# Reshaping a minibinder against ribosome-binding factor A

The starting design is a 66-residue minibinder that lays two helices against a largely helical face of ribosome-binding factor A from an unclassified Helicobacter. Every structure here is computed, and each gain, loss or neutral effect is an estimate rather than a measurement.

Target sequence: MQKNEIIKQKQEAFLQESLSLALASLSDIRINSLTITKVEVSRGKQDVKIYLDKLGIDNEREVLDALKRARNILKEYILNVTGWYAPPKLNFIIDDGLEAQNRLDEIFKQIHKDEKKD

Starting binder: NLSPANMERLISMIERHAGRIAESEEAIAELGDSDSEEAQLERALLKMEKIQYSFLMKMLDDAENN

In silico complex, binder last:
């Protein structure tokens, strides 16, 4: 396993958990209960993609606007945990929980049909 | 303000990182002045773990004083 890939994977996992706590510490109720499902760090560009579970979001525009207002706070958290020279660009992506849920439902239906015993 | 559940999660993260730092320091001591790929990885991980630990301690301080 390559050294850079190990470090990147550990940073992404840590950011997912630490940013979840950072959001939970904010007073803005539109964003302080969001669930982060994945964090991706771009190689060499210091762009950070933050994936949010759609199931906890009633109004996507309102949530994204609130996150834009909080972005400087989140950039500082990431800078502190990474030790980078400059804060990253943040991209907030709403995960399609409905499509993911439908895929799980189809899998469960298939499993039940296949597990029938005579 | 963090909920009690999130505070427990934060404290658990701090404890895990402190343990990993101690383990990394022992591993580095056994490797000595080696420039092997293993030694380079252990030093990079220790540096990263210390930065992450400092971040978590700042989060705890902010949660207790704000």
């Amino acid at each position: 396993m390559q050294k850079n890939e190990i470090i990147k994977q550990k940073q992404e996992a840590f950011l997912q958990e630490s940013l979840s706590l950072a959001l939970a510490s904010l007073s803005d109720i539109r964003i302080n209960s969001l669930t982060i499902t994945k964090v991706e760090v771009s190689r060499g560009k210091q762009d950070v993609k933050i994936y949010l579970d759609k199931l906890g979001i009633d109004n996507e525009r309102e949530v994204l606007d609130a996150l834009k207002r909080a972005r400087n706070i989140l950039k500082e958290y990431i800078l502190n945990v990474t030790g980078w020279y400059a804060p990253p660009k943040l991209n907030f992506i709403i995960d399609d929980g409905l499509e993911a849920q439908n895929r799980l439902d189809e899998i469960f239906k298939q499993i039940h049909k296949d597990e029938k015993k005579d | 303000n963090l909920s009690p559940a999130n505070m427990e999660r934060l404290i658990s993260m701090i404890e895990r990182h402190a343990g990993r730092i101690a383990e990394s320091e022992e591993a580095i001591a056994e490797l000595g002045d080696s420039d092997s790929e293993e030694a380079q990885l252990e030093r990079a991980l220790l540096k990263m773990e210390k930065i992450q630990y400092s971040f978590l301690m700042k989060m705890l301080d902010d949660a207790e004083n704000n």

The binder's opening loop and first helix run along target Phe14, Glu17, Leu21, Ala24 and Ser25. Its second helix stretches from target Lys3, past Lys10, Gln11 and Phe14, to Tyr77, Asn80 and Val81. Each design is made from, and compared with, the best so far, called the reference.

## E49D/M59F

In the binder's second helix, Glu49 has no steady target contact and Met59 rests on target Leu21 and Tyr77. What does E49D/M59F do?

The modelled interface improves, and both substitutions are kept. Phe59 meets target Leu21, Ala22 and Ser25, binder Gln40 gains a hydrogen bond to target Lys3, and Asp49 stays unengaged. The ring plausibly fills this mostly nonpolar patch better, though its effect is not isolated.

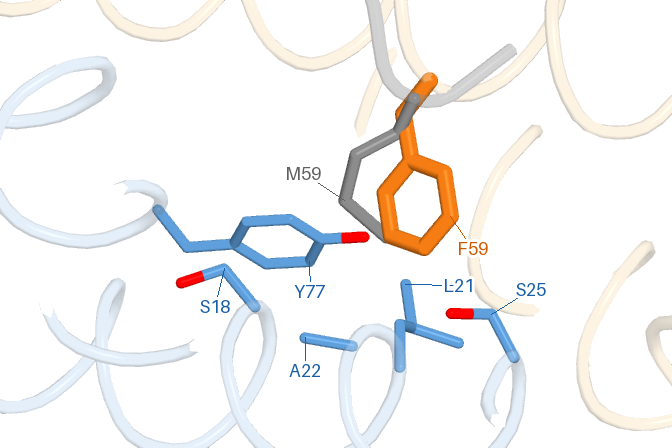
M59F beside target Ser18, Leu21, Ala22, Ser25 and Tyr77, with the old side chain gray, the new one orange and target residues blue. The close-ups each come from a single predicted structure, whose polar contacts are dashed; the text follows the consensus of the predictions, so the two can differ.

## L2V/F55P

Binder Leu2 lies against target Ala24 and Ser25, and binder Phe55 against target Tyr77, Asn80 and Val81. How does L2V/F55P fare?

It is predicted to be deleterious and is dropped. Val2 only grazes target Ser25 and Pro55 loses target Tyr77, although binder Ala44 gains target Ile7. Both side chains shrink, and proline may also distort the helix.

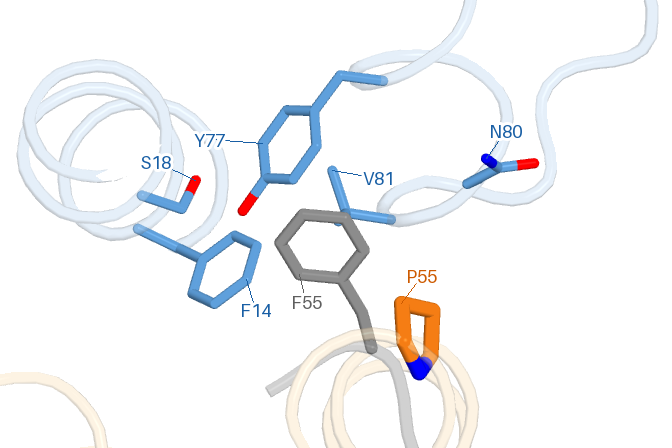
F55P with target Phe14, Ser18, Tyr77, Asn80 and Val81.

## E8A/I51R

What follows from E8A/I51R, where binder Glu8 has no lasting target partner and Ile51 touches target Val81?

The pair is predicted to be beneficial and enters the reference. Arg51 spans target Val81, Thr82 and Gly83, binder Phe55 picks up target Phe14, and Ala8 stays off the interface. Arginine's reach may suit this spot, where a target helix ends in a loop.

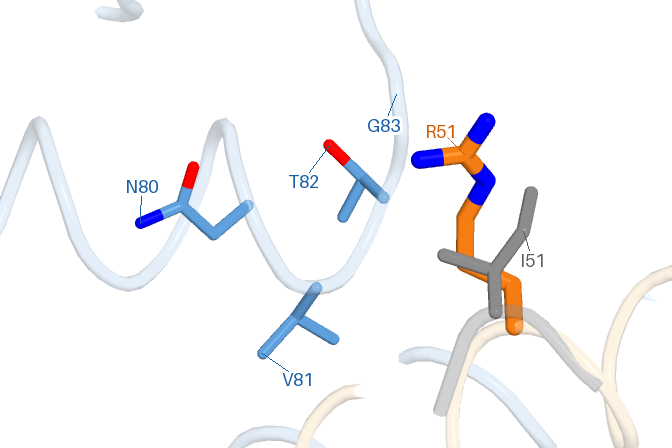
I51R with target Asn80, Val81, Thr82 and Gly83.

## L10V/M13I/A44G/F55I

Binder Leu10 touches target Leu21, Met13 covers target Phe14 and Glu17, Ala44 grazes target Ile7, and Phe55 bridges target Phe14, Tyr77, Asn80 and Val81. What happens with L10V/M13I/A44G/F55I?

The modelled interface deteriorates sharply, so the reference stands. The binder cannot be placed reliably, leaving its contacts unknown. Glycine and beta-branched residues may weaken its helices, and a central ring is gone.

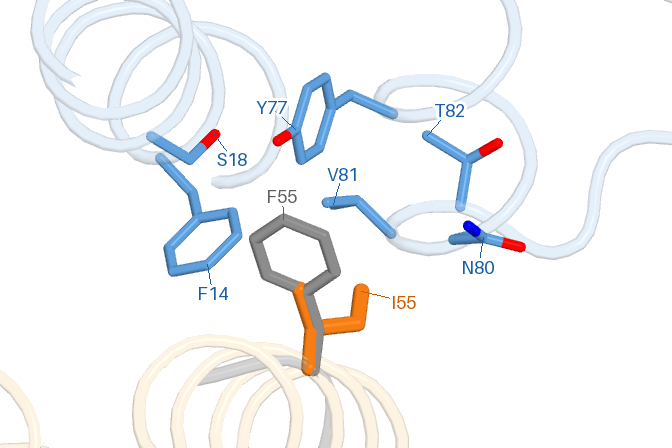
F55I laid onto the earlier design's pose, with target Phe14, Ser18, Tyr77, Asn80, Val81 and Thr82.

## L2V/L10G

Binder Leu2 sits on target Ala24 and Ser25, and Leu10 on target Leu21. What is the effect of L2V/L10G?

It is predicted to be strongly deleterious and is discarded. Val2 merely brushes target Ser25, and Gly10 hardly reaches target Leu21. Lost nonpolar cover and a more flexible first helix are likely causes.

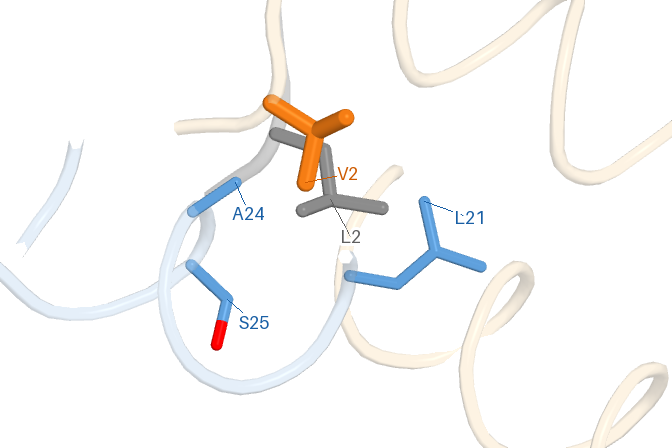
L2V with target Leu21, Ala24 and Ser25.

## R51F/F59L

Binder Arg51 lies along target Val81, Thr82 and Gly83, while Phe59 now touches target Leu21, Ala22 and Tyr77. How does R51F/F59L compare?

The modelled interface deteriorates, and neither substitution is kept. Phe51 retains arginine's neighbours, but Leu59 only skims target Leu21, and binder Phe55 loses target Phe14. This suggests leucine underfills its site, though losing arginine's polar tip may also matter.

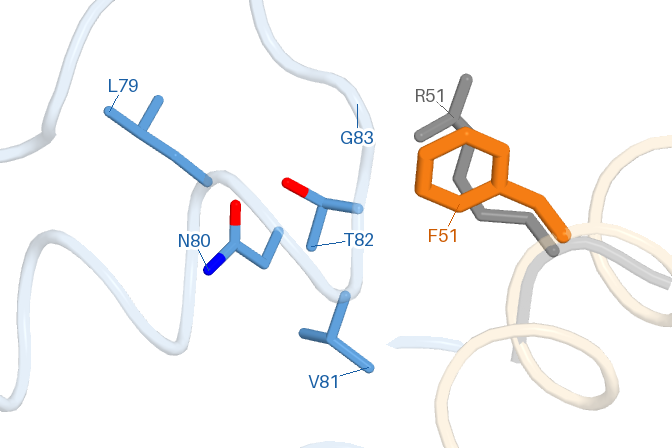
R51F with target Leu79, Asn80, Val81, Thr82 and Gly83.

## N6M/R9P

In the binder's first helix, Asn6 touches target Leu21, and Arg9 no longer holds a steady contact. What comes of N6M/R9P?

The design is predicted to be deleterious and is set aside. Met6 meets target Ala24 instead, and Pro9 finds no partner. Proline lacks the backbone hydrogen a helix uses, so it may unsettle this segment.

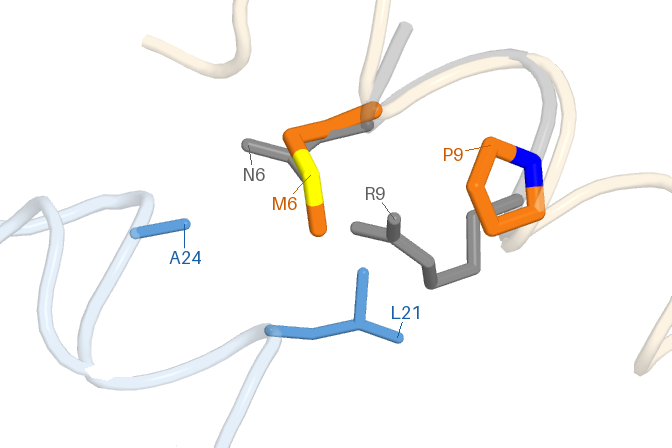
N6M/R9P with target Leu21 and Ala24.

## A5S/H17Q/K50L/Q52H

Binder His17 and Gln52 both lean on target Phe14, whereas Ala5 and Lys50 lack steady contacts. Where does A5S/H17Q/K50L/Q52H lead?

The modelled interface improves, and all four substitutions carry forward. His52 keeps target Phe14 and hydrogen-bonds to target Gln11, while binder Phe55 gains target Ser18. Gln17 only grazes target Phe14, binder Asn6 loosens from target Leu21, and Ser5 and Leu50 remain unengaged. Histidine's combination of a flat ring and polar atoms is a plausible, but not isolated, cause.

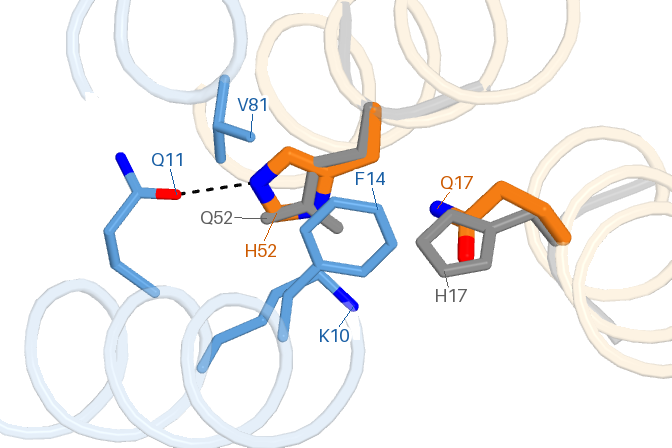
H17Q/Q52H with target Lys10, Gln11, Phe14 and Val81.

## A39G/E64I

Neither Ala39 nor Glu64, in the binder's second helix, steadily touches the target. What does A39G/E64I bring?

It is predicted to be neutral, and the reference stays. The new residues also lie outside the interface, which probably explains the tolerance.

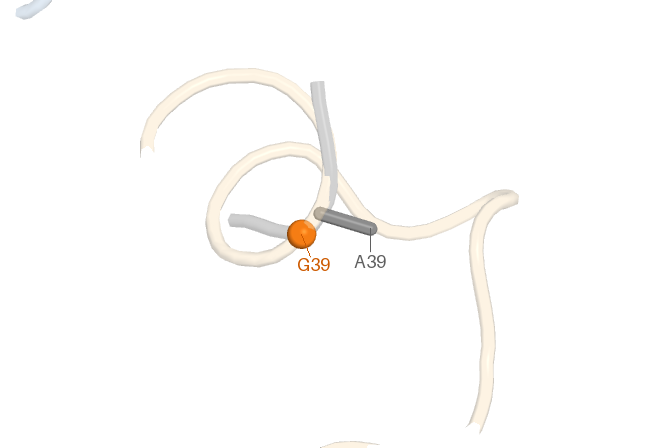
A39G, with no target residue near enough to draw.

## E26K/E64I

And E26K/E64I, which replaces a glutamate in each binder helix, neither with a lasting target contact?

The modelled interface is essentially unchanged, and the pair is not adopted. Lys26 and Ile64 find no target partners, so charge at these positions seems to matter little.

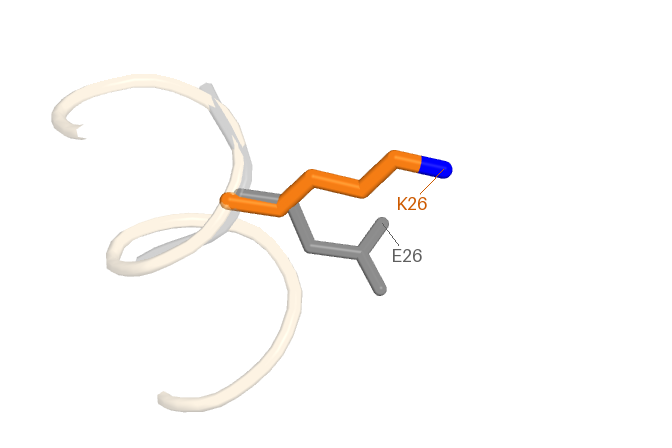
E26K, with no target residue within drawing range.

## L2I/N6D/Q17Y/F55Y

Binder Leu2 touches target Ser25, Asn6 brushes target Leu21 and Ala24, Gln17 grazes target Phe14, and Phe55 nestles among target Phe14, Ser18, Tyr77, Asn80 and Val81. How does L2I/N6D/Q17Y/F55Y turn out?

It is predicted to be strongly deleterious and is dropped. Ile2 and Asp6 keep the same neighbours and Tyr17 settles on target Phe14, but Tyr55 loses target Asn80. The reference's salt bridge from binder Asp49 to target Lys10 also disappears. Added polarity near nonpolar surface may be costly, though the contacts hardly explain so large a decline.

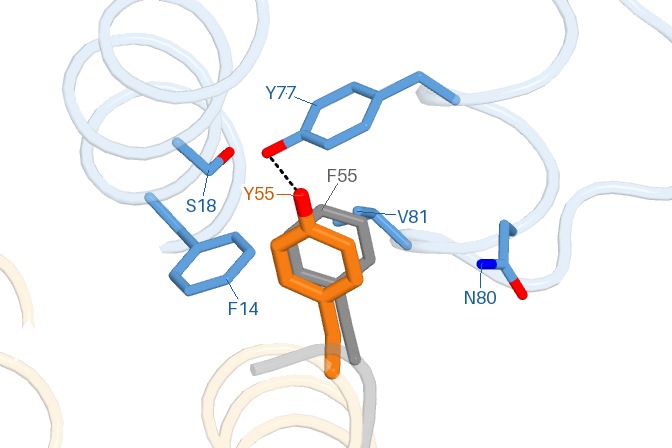
F55Y with target Phe14, Ser18, Tyr77, Asn80 and Val81.

## H52R/F59M

Binder His52 engages target Gln11 and Phe14, and Phe59 covers target Leu21, Ala22 and Tyr77. What if H52R/F59M exchanges both rings for flexible chains?

The modelled interface deteriorates greatly, and the reference remains. No dependable placement emerges, so contacts offer no explanation. Arginine might be repelled by target Lys10, and methionine may fill less space than phenylalanine.

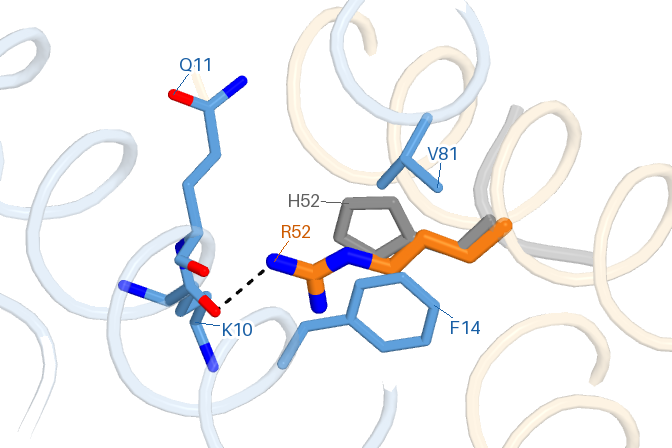
H52R with target Lys10, Gln11, Phe14 and Val81.

## L10F/R16K/M48W/F55A

Binder Leu10 touches target Leu21, Arg16 forms a salt bridge with target Glu17, Met48 lines target Lys10 and Gln11, and Phe55 fills the site between target Phe14 and Tyr77. What results from L10F/R16K/M48W/F55A?

This design is predicted to be strongly deleterious and is discarded. Its position on the target is too uncertain to read. Alanine could leave a cavity, while the larger rings could crowd their neighbours.

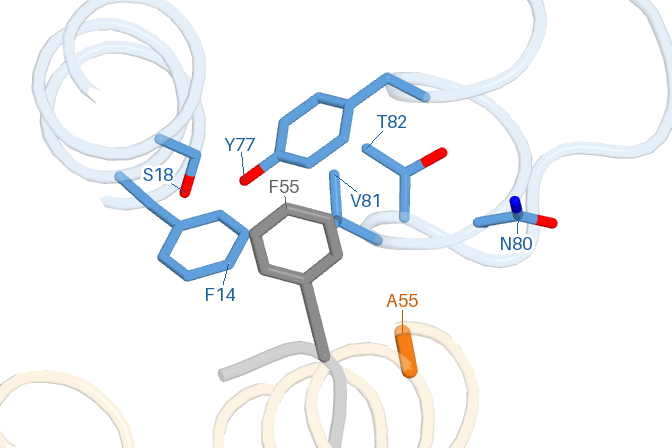
F55A with target Phe14, Ser18, Tyr77, Asn80, Val81 and Thr82.

## R51I/H52E

Binder Arg51 covers target Val81 to Gly83 and now hydrogen-bonds to the backbone of target Asn80, while His52 engages target Gln11 and Phe14. What does R51I/H52E change?

The modelled interface deteriorates markedly, so neither substitution is kept. Ile51 holds only target Val81 and Thr82. Glu52 keeps target Phe14 and forms a salt bridge with target Lys10, while binder Gln17 and Met48 settle against target Phe14 and Ile7, respectively. These gains apparently cannot offset the lost hydrogen bonds and histidine ring.

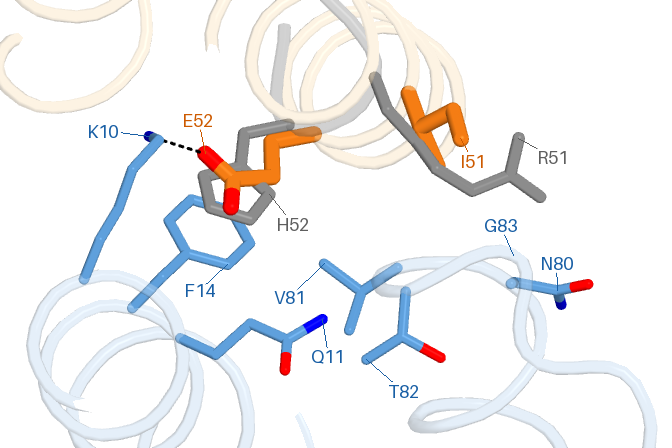
R51I/H52E with target Lys10, Gln11, Phe14, Asn80, Val81, Thr82 and Gly83.

## R51N/F59L

With binder Arg51 along target Asn80 to Gly83, and Phe59 on target Leu21, Ala22 and Tyr77, how does R51N/F59L perform?

It is predicted to be deleterious, and the reference holds. Asn51 hydrogen-bonds to the backbone of target Val81 but loses arginine's packing, and Leu59 makes only glancing contacts. Binder Met13 gains target Ser18, and Met48 replaces Leu41 against target Ile7. Both new side chains are probably too short for a close fit.

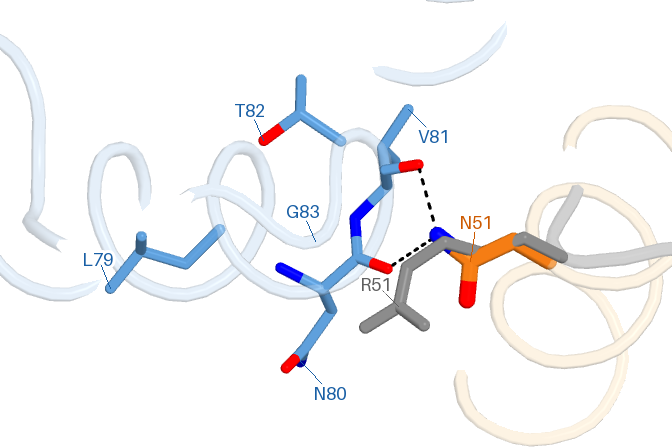
R51N with target Leu79, Asn80, Val81, Thr82 and Gly83.

## L56V/F59V

Binder Leu56 presses on target Phe14, and Phe59 on target Leu21, Ala22 and Tyr77. What happens under L56V/F59V?

The modelled interface deteriorates steeply, and the pair is dropped. Val56 and binder Phe55 both lose target Phe14, and Val59 scarcely reaches target Tyr77, although binder Met48 gains target Ile7. Valine appears too small here and is also a poorer helix former.

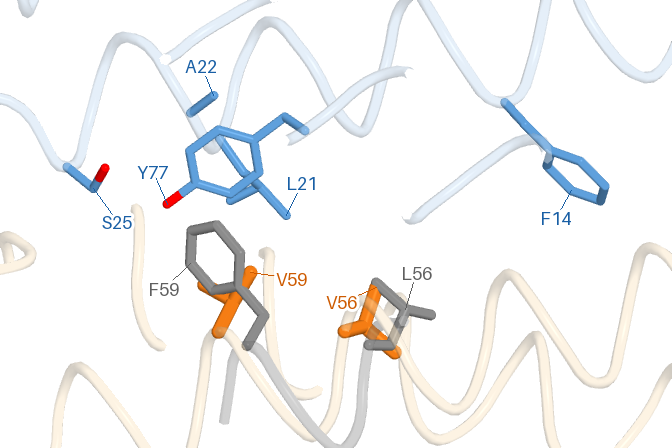
L56V/F59V with target Phe14, Leu21, Ala22, Ser25 and Tyr77.

## R20D/E26R/H52E/F59M

Binder Arg20 sits near the like-charged target Lys10, Glu26 is unengaged, His52 meets target Gln11 and Phe14, and Phe59 covers target Leu21, Ala22 and Tyr77. How does R20D/E26R/H52E/F59M fare?

It is predicted to be deleterious and is not adopted. Asp20 forms a salt bridge with target Lys10 and Arg26 stays free, but Glu52 retains only target Phe14, and Met59 only target Leu21. The first helix gains packing, while binder Leu45 loses target Lys10 and Phe55 loses target Asn80. Losses along the second helix may outweigh the better charge pairing.

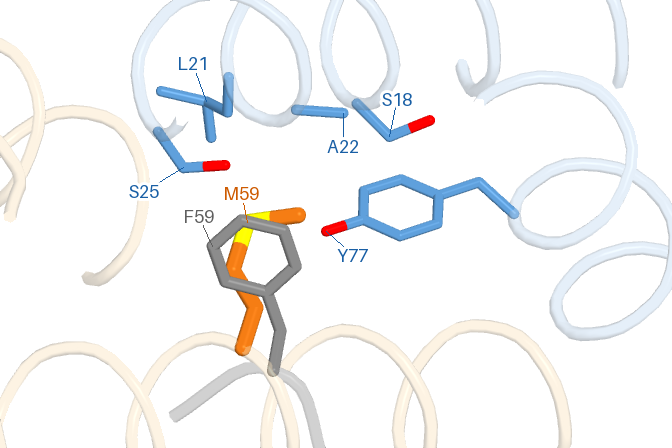
F59M with target Ser18, Leu21, Ala22, Ser25 and Tyr77.

## E8A/A5S/H17Q/E49D/K50L/I51R/Q52H/M59F together

The best design overall carries these substitutions, and its confidently modelled interface is greatly improved over the start.

Final binder: NLSPSNMARLISMIERQAGRIAESEEAIAELGDSDSEEAQLERALLKMDLRHYSFLMKFLDDAENN

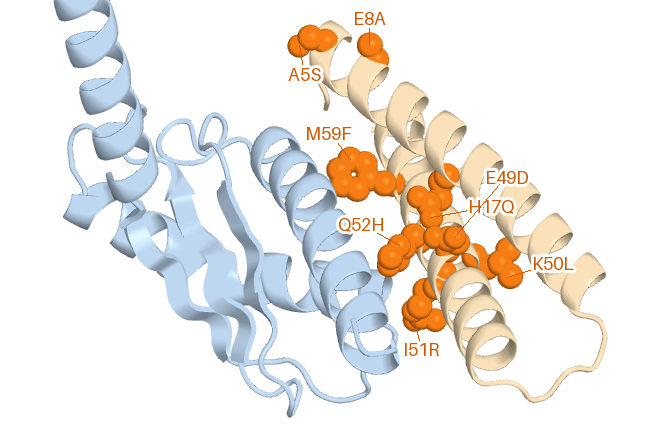
The final complex, with the target pale blue, the binder pale orange and side chains that differ from the start as orange spheres.

What does this target want from a binder?

The predictions favor substantial nonpolar cover around target Phe14, Leu21, Tyr77 and Val81. Binder Phe55 and Phe59 supply the rings, supported by Leu2, Leu10, Met13 and Leu56, while Leu41, Leu45 and Met48 line the target's first helix.

Around that core, they favor polar side chains that also pack: binder Arg51 reaching the backbone of target Asn80, and His52 joining target Gln11 and Phe14. Binder Arg16 and Asp49 add salt bridges to target Glu17 and Lys10, respectively.

Because substitutions come in groups, individual roles remain inferences. Still, the predictions argue against shrinking core side chains, putting proline in the helices, or giving up His52 for a salt bridge. Binder positions 26, 39 and 64 appear to tolerate the substitutions tried.